Researcher: The target is a TIGR03067 domain-containing protein from Planctomycetaceae.

Target sequence: MALANELNLQEQKKSIQGKWSSIWGSGSSDKIDETVCFQFEGDKVYITFKKDVDPIERDFKIISFDKSGKGSIDFSNPSSQELNKGLYILKQDTLILFFPTAGEPRPKEISAYLRKDENILFYIFVRDK

Starting binder: RRRYRFRGSSSDLIRALDIFIDAVREEPLSEEEKARIISEARAIQKAAAAGEDVDDDADSFFSRFLGLRPR

In silico complex, binder last:
């Protein structure tokens, strides 16, 4: 069971690899007007929030997932001890990411975002290519 | 002022809304709330498939779903 779970997590980690560009995103700033890019490479993600700004580097770890492609994902900031405890839905070439503020608890389900909470970032990505 | 814009093909939006509908079905919401959300999403999909410009409708849908203020 534990080994099979680890192999399944590695399969999800493989599926999320590559470059993803947002087709919709929420936010609290005018910077949301630009396409956001997440590039997953190994255990790292390189995030470009704005053209002409160097990517931000984070570590990521997939914590859990189910057979529907829904899962939990953590992003860590190397310059602080805080985690972004997110949720994701990954199906083929579409990635939906719920990116909460660092230090906030992971929500149990996506309907937690149906309440008016302006501190949660929500992105819809399409795989590049 | 907040700007939420859809950027992608109609096919990208239709697929994203399919995924969103499937996720909503599994959420701890009343059947009435699920039906309303799914109906709104399906209407946008139908309009997009017909070649209509649905960018504002899609933006409004996702913004309301997240409880964000309208622009």
């Amino acid at each position: 069971m534990a080994l099979a779970n680890e192999l399944n997590l590695q399969e999800q980690k493989k599926s999320i690899q590559g470059k993803w560009s947002s087709i919709w995103g929420s936010g609290s700033s005018d910077k949301i007007d630009e396409t956001v890019c997440f590039q997953f490479e190994g255990d790292k993600v390189y995030i470009t929030f704005k053209k002409d700004v160097d990517p931000i580097e984070r570590d990521f770890k997939i914590i859990s997932f189910d057979k529907s492609g829904k899962g939990s994902i953590d992003f860590s900031n190397p310059s602080s001890q805080e985690l972004n405890k997110g949720l994701y839905i990954l199906k083929q070439d579409t990635l939906i990411l719920f990116f909460p503020t660092a230090g906030e608890p992971r929500p149990k389900e996506i309907s937690a975002y149906l309440r008016k909470d302006e501190n949660i970032l929500f992105y819809i990505f399409v795989r590049d290519k | 002022r907040r700007r939420y814009r859809f950027r992608g093909s109609s096919s990208d939006l239709i697929r994203a809304l399919d995924i969103f509908i499937d996720a909503v079905r599994e959420e701890p919401l009343s059947e009435e709330e699920k039906a309303r959300i799914i109906s709104e999403a399906r209407a946008i999909q139908k309009a997009a498939a017909a070649g209509e410009d649905v960018d504002d409708d899609a933006d409004s849908f996702f913004s309301r779903f997240l409880g964000l203020r309208p622009r």

Modeller: All structures and outcomes here are computed, with each effect judged by how a structure prediction model scores the interface and nothing measured in a lab.

Researcher: The first variant makes the binder replacements R7F, D12K and A16Q. What happens?

Modeller: Loop residue R7 hydrogen-bonds with target I23, D33, E34 and T35. In helix 1, D12 rests on target V126 and A16 grazes target I96 and I124. Predicted binding is far weaker. No reliable pose emerges, so contacts cannot show which replacement is responsible.

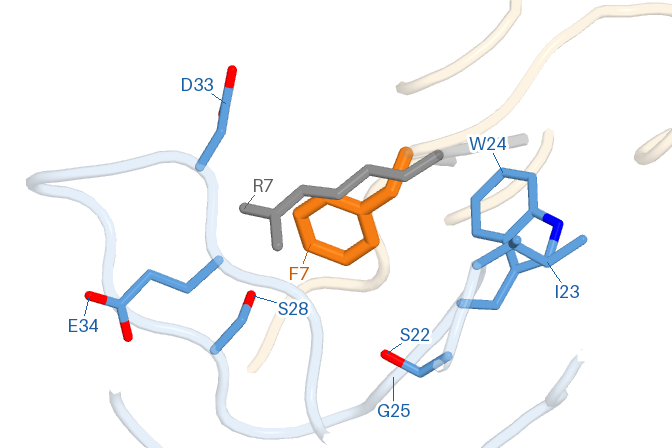
R7F near target I23, D33 and E34, with the old side chain gray, the new one orange and target residues blue. Dashes in these pictures mark polar contacts in a single prediction; the text goes by what most predictions agree on, which may be fewer bonds.

Researcher: What about E27H, F62M and R69Q on the starting binder?

Modeller: Loop residue E27 forms a salt bridge with target K70 and hydrogen bonds with I110 and S111. F62, in helix 3, lies against target W24, F122 and I124, while R69 skims target E118. This variant is inferior by the score. H27 holds only target S111, and M62 loses target F122. Losing either the carboxylate or the aromatic ring could explain it.

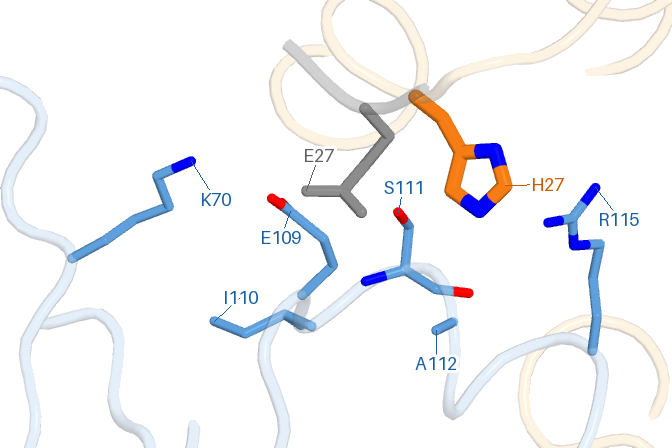
E27H beside target K70, I110 and S111.

Researcher: And R3F with L66F?

Modeller: Loop residue R3 brushes target I32, and L66 in helix 3 contacts target W24 and F122. Predicted binding is stronger, making this the baseline. In a shifted pose, F3 meets target W24, G25 and E34, pairing backbones with G25. F66 adds target F98 and a backbone hydrogen bond to target R115. Its larger ring may fill that aromatic patch better, though either replacement could contribute.

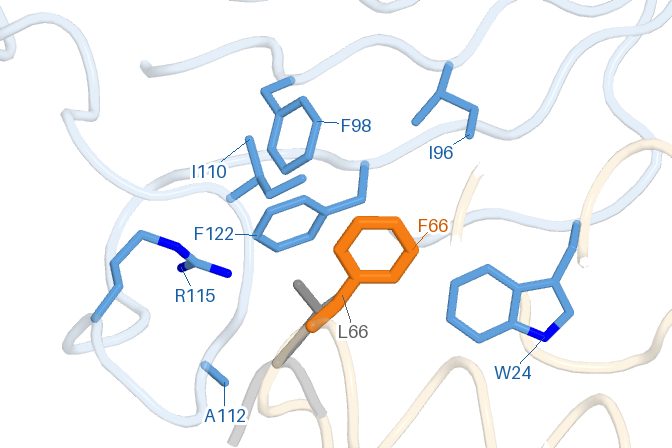
L66F among target W24, F98, R115 and F122.

Researcher: How do R5S, E27R and D59A fare against that baseline?

Modeller: Loop residue R5 lightly touches target I23 and W24. E27 bonds to target S111 and contacts L114, and D59 in helix 3 hydrogen-bonds to target W24. The result is far inferior by the score. S5 remains marginal, and both hydrogen bonds disappear. Those losses, plus a positive charge near target K70, are plausible causes.

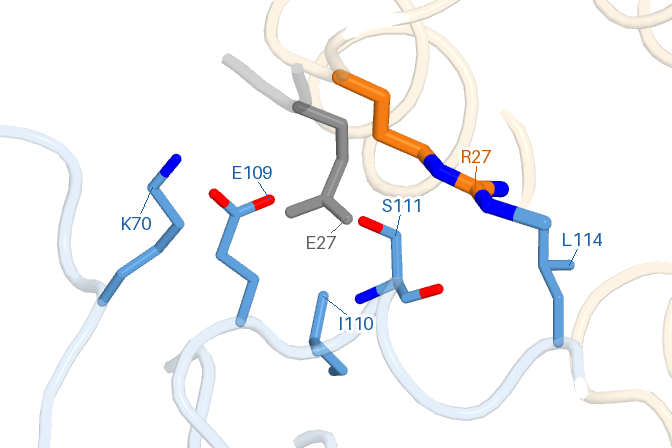
E27R near target K70, S111 and L114.

Researcher: What do R7H, A16D and F66Y do?

Modeller: R7 bonds to target I23 and T35, A16 grazes target T94 and I124, and F66 sits against target W24, F98 and F122. Predicted binding becomes much weaker. The binder adopts a different pose, with H7 on target T35, D16 on target I23, and Y66 over by target I89, K91 and I96. Lost arginine bonds or an acid facing a nonpolar surface may disfavor the earlier arrangement.

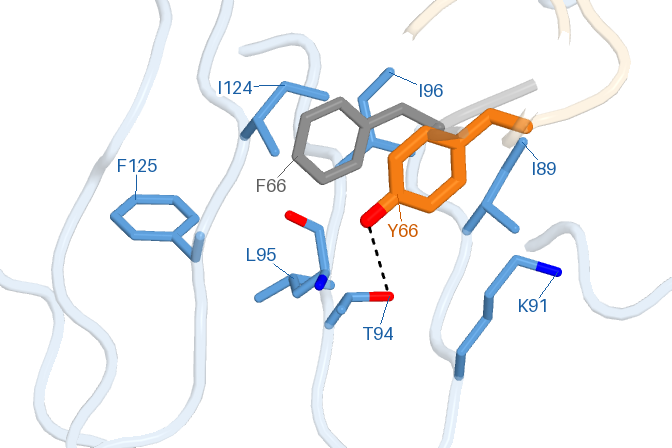
F66Y near target I89, K91, T94 and I96, with the old binder laid onto the new pose.

Researcher: Suppose F3R restores the arginine, alongside D12E?

Modeller: F3 contacts target W24, G25 and E34, and D12 touches target V126. The score is about level, so the baseline stays. R3 trades those contacts for target I32, while E12 keeps target V126. F3 thus seems dispensable, which suggests that L66F mattered more in the earlier pair.

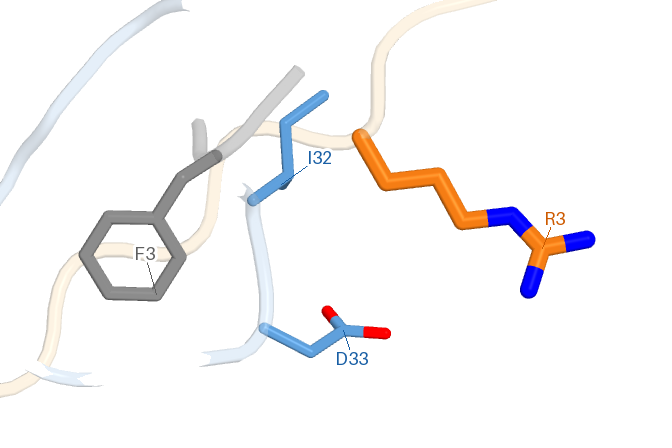
F3R near target I32 and D33, with the old binder overlaid on the new pose.

Researcher: What about R7D and L68Y?

Modeller: R7 bonds to target I23 and T35, and in this baseline loop residue L68 lies on target W24, S26 and F122. Predicted binding is weaker. D7 loses the hydrogen bonds, and Y68 merely skims target E118. Both positions give up contacts, so either could be responsible.

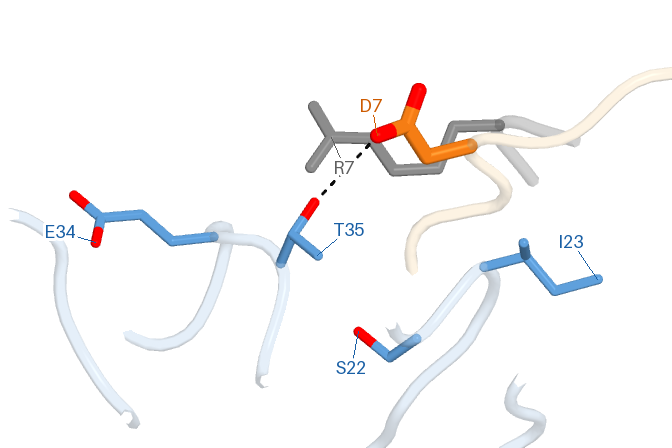
R7D beside target I23, E34 and T35.

Researcher: And two acids, P28E and L68E?

Modeller: Loop residue P28 leans on target L114, and L68 on target W24, S26 and F122. By the score, the pair is inferior. E28 lands near target E109, as does binder E27, and E68 finds no lasting partner. Repulsion between acids and lost nonpolar contact probably both count.

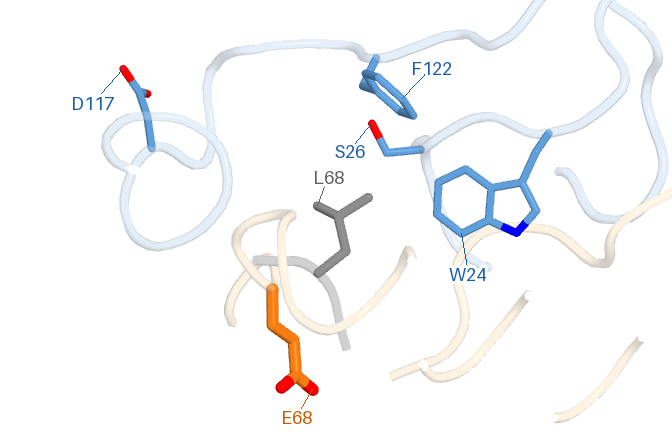
L68E with target W24, S26, D117 and F122.

Researcher: What happens when D12E is paired with F66Y?

Modeller: D12 touches target V126, while F66 contacts target W24, F98 and F122 and bonds to R115. Predicted binding is essentially unchanged, and neither replacement is kept. E12 retains target V126, and Y66 retains target F98 and F122. Tyrosine appears acceptable here, pointing to R7H or A16D in the earlier large drop.

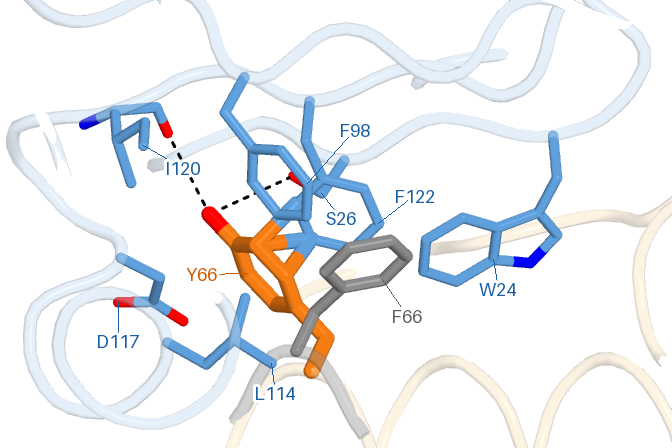
F66Y among target W24, F98 and F122.

Researcher: How about R1S, F20L and L68P?

Modeller: R1, at the binder's tip, pairs backbones with target S29. F20 in helix 1 contacts target I96 and I124, and L68 covers target W24, S26 and F122. This variant is superior by the score and becomes the baseline. S1 has no stable contact, L20 meets target I96 and F122, and P68 keeps target S26. Binder A16 now settles against target I124, so the smaller leucine may seat the helix better, while proline may stiffen the tail. No single replacement can take the credit.

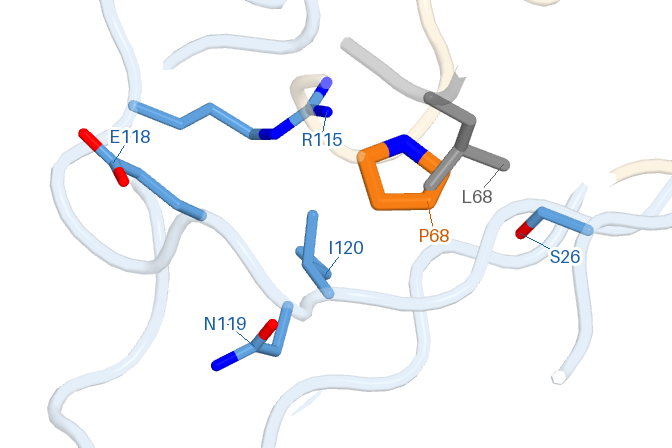
L68P near target S26, R115 and E118, with the old binder superimposed on the new pose.

Researcher: From there, what do I19K, F65H and R71Q do?

Modeller: I19 in helix 1 nestles among target I89, K91, T94 and I96. F65 in helix 3 pairs backbones with target A112, and terminal R71 has no regular partner. Predicted binding comes out weaker. K19 loses both target isoleucines, whereas H65 keeps its backbone bond and Q71 grazes target E118. The likeliest cost is a lysine on a nonpolar patch beside target K91, though it is not isolated.

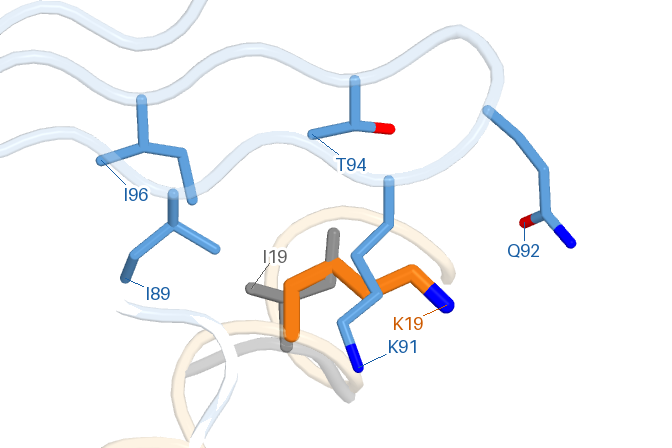
I19K among target I89, K91, T94 and I96.

Researcher: And F6H with E27A?

Modeller: Loop residue F6 rests on target I23 and W24. E27 bridges to target K70 and bonds to I110 and S111. The variant scores as inferior. H6 makes new hydrogen bonds to target I23, E34 and T35, but binder R7 loses its bonds to target I23 and D33. A27 only brushes target E109. The new bonds apparently fail to make up for what both loops lose.

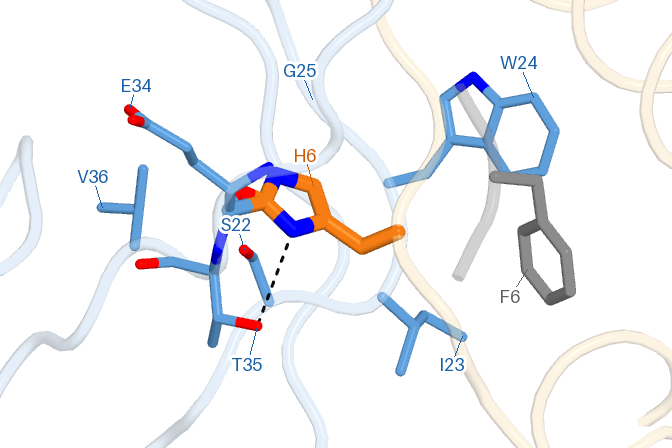
F6H near target I23, W24, E34 and T35, with the old binder laid onto the new pose.

Researcher: What about D12E with R69G?

Modeller: D12 contacts target V126, and R69 in the tail now lies against target E118. The score hardly moves, and the baseline stands. E12 keeps its contact, while G69 scarcely reaches target E118, suggesting that this tail contact adds little.

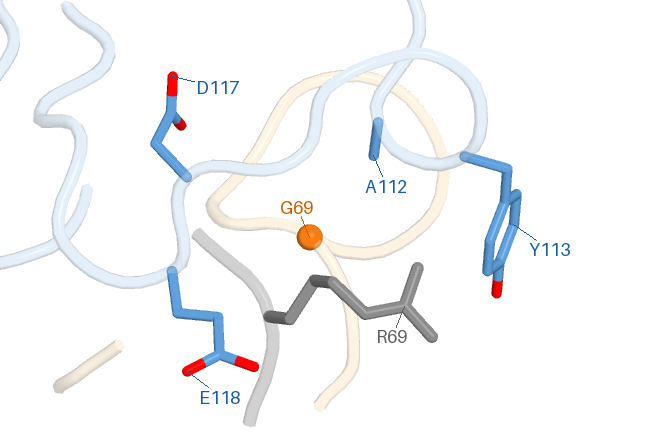
R69G near target D117 and E118.

Researcher: How do R2H and F3R fare?

Modeller: In this baseline, R2 only skims target S28, S29 and I32, and F3 skims target I32. Predicted binding is about the same, so neither is carried forward. H2 grazes target K31, I32 and D33, and R3 has no persistent contact. This end of the binder seems too loosely engaged to matter much.

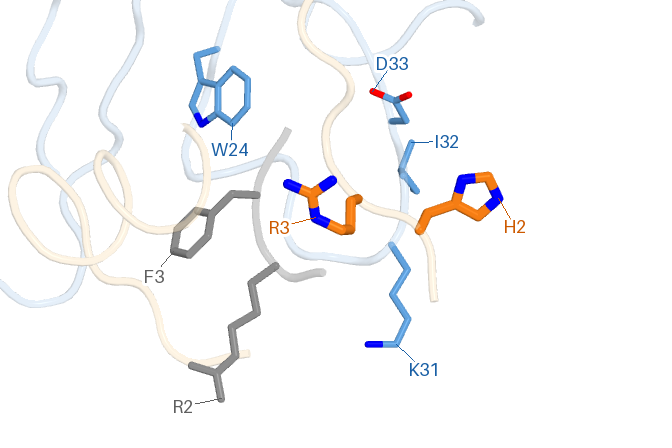
R2H and F3R near target W24, K31, I32 and D33, with the old binder overlaid on the new pose.

Researcher: And D12E with S63E?

Modeller: D12 sits on target V126, and S63 in helix 3 just reaches target W24. Predicted binding is far weaker. The pose changes, with E12 still on target V126 and E63 lacking a steady partner. Since the other variants with D12E hold level, S63E is the likely cause. A longer, charged side chain may fit poorly beside target W24, but the contacts do not establish why.

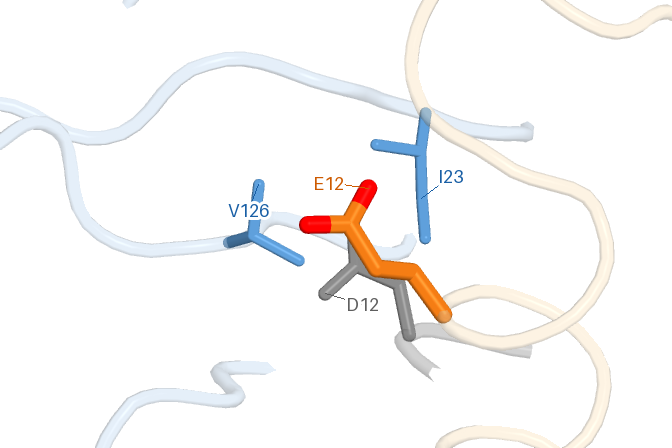
D12E with target I23 and V126.

Researcher: What do R15H and G67Q do?

Modeller: R15 in helix 1 brushes target T94, and loop residue G67 makes a backbone hydrogen bond to target R115. The variant is comparable by the score and is not kept. H15 still brushes target T94, while Q67 loses the bond. New contacts elsewhere, including binder I37 with target Y113, may offset this and the lost salt bridge to target K70.

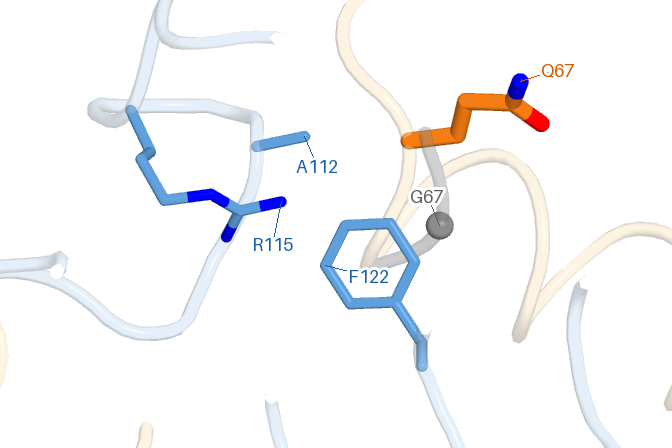
G67Q beside target A112, R115 and F122.

Researcher: Which design is best overall?

Modeller: It is the baseline carrying R1S, R3F, F20L, L66F and L68P. Its predicted binding is far stronger than the starting binder's, and its interface is modelled with confidence.

Final binder: SRFYRFRGSSSDLIRALDILIDAVREEPLSEEEKARIISEARAIQKAAAAGEDVDDDADSFFSRFFGPRPR

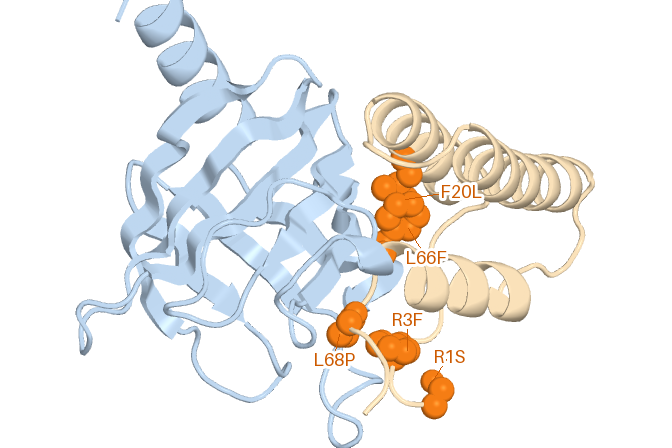
The final complex, with the target pale blue, the binder pale orange and side chains that differ from the start as orange spheres.

Researcher: What does this target want from a binder?

Modeller: The predictions favor nonpolar side chains across the target's strands. That means binder I19 against target I89 and I96, a small A16 against target I124, and L20 against target I96 and F122. They also favor aromatic rings, with binder F62 on target W24, F122 and I124, and phenylalanine or tyrosine at binder position 66 by target F98.

Around that core, they favor binder F6 on target I23 and W24, R7 bonding to target I23, D33 and T35, E27 engaging target K70, I110 and S111, and D59 bonding to target W24. Binder positions 2, 3, 15, 67 and 69 look tolerant, and position 12 accepts either acid.

Because the replacements come in groups, the cautions are inferences. The predictions argue against replacing binder R7 or E27, putting lysine at position 19, or adding acids at positions 16, 28, 68 and especially 63.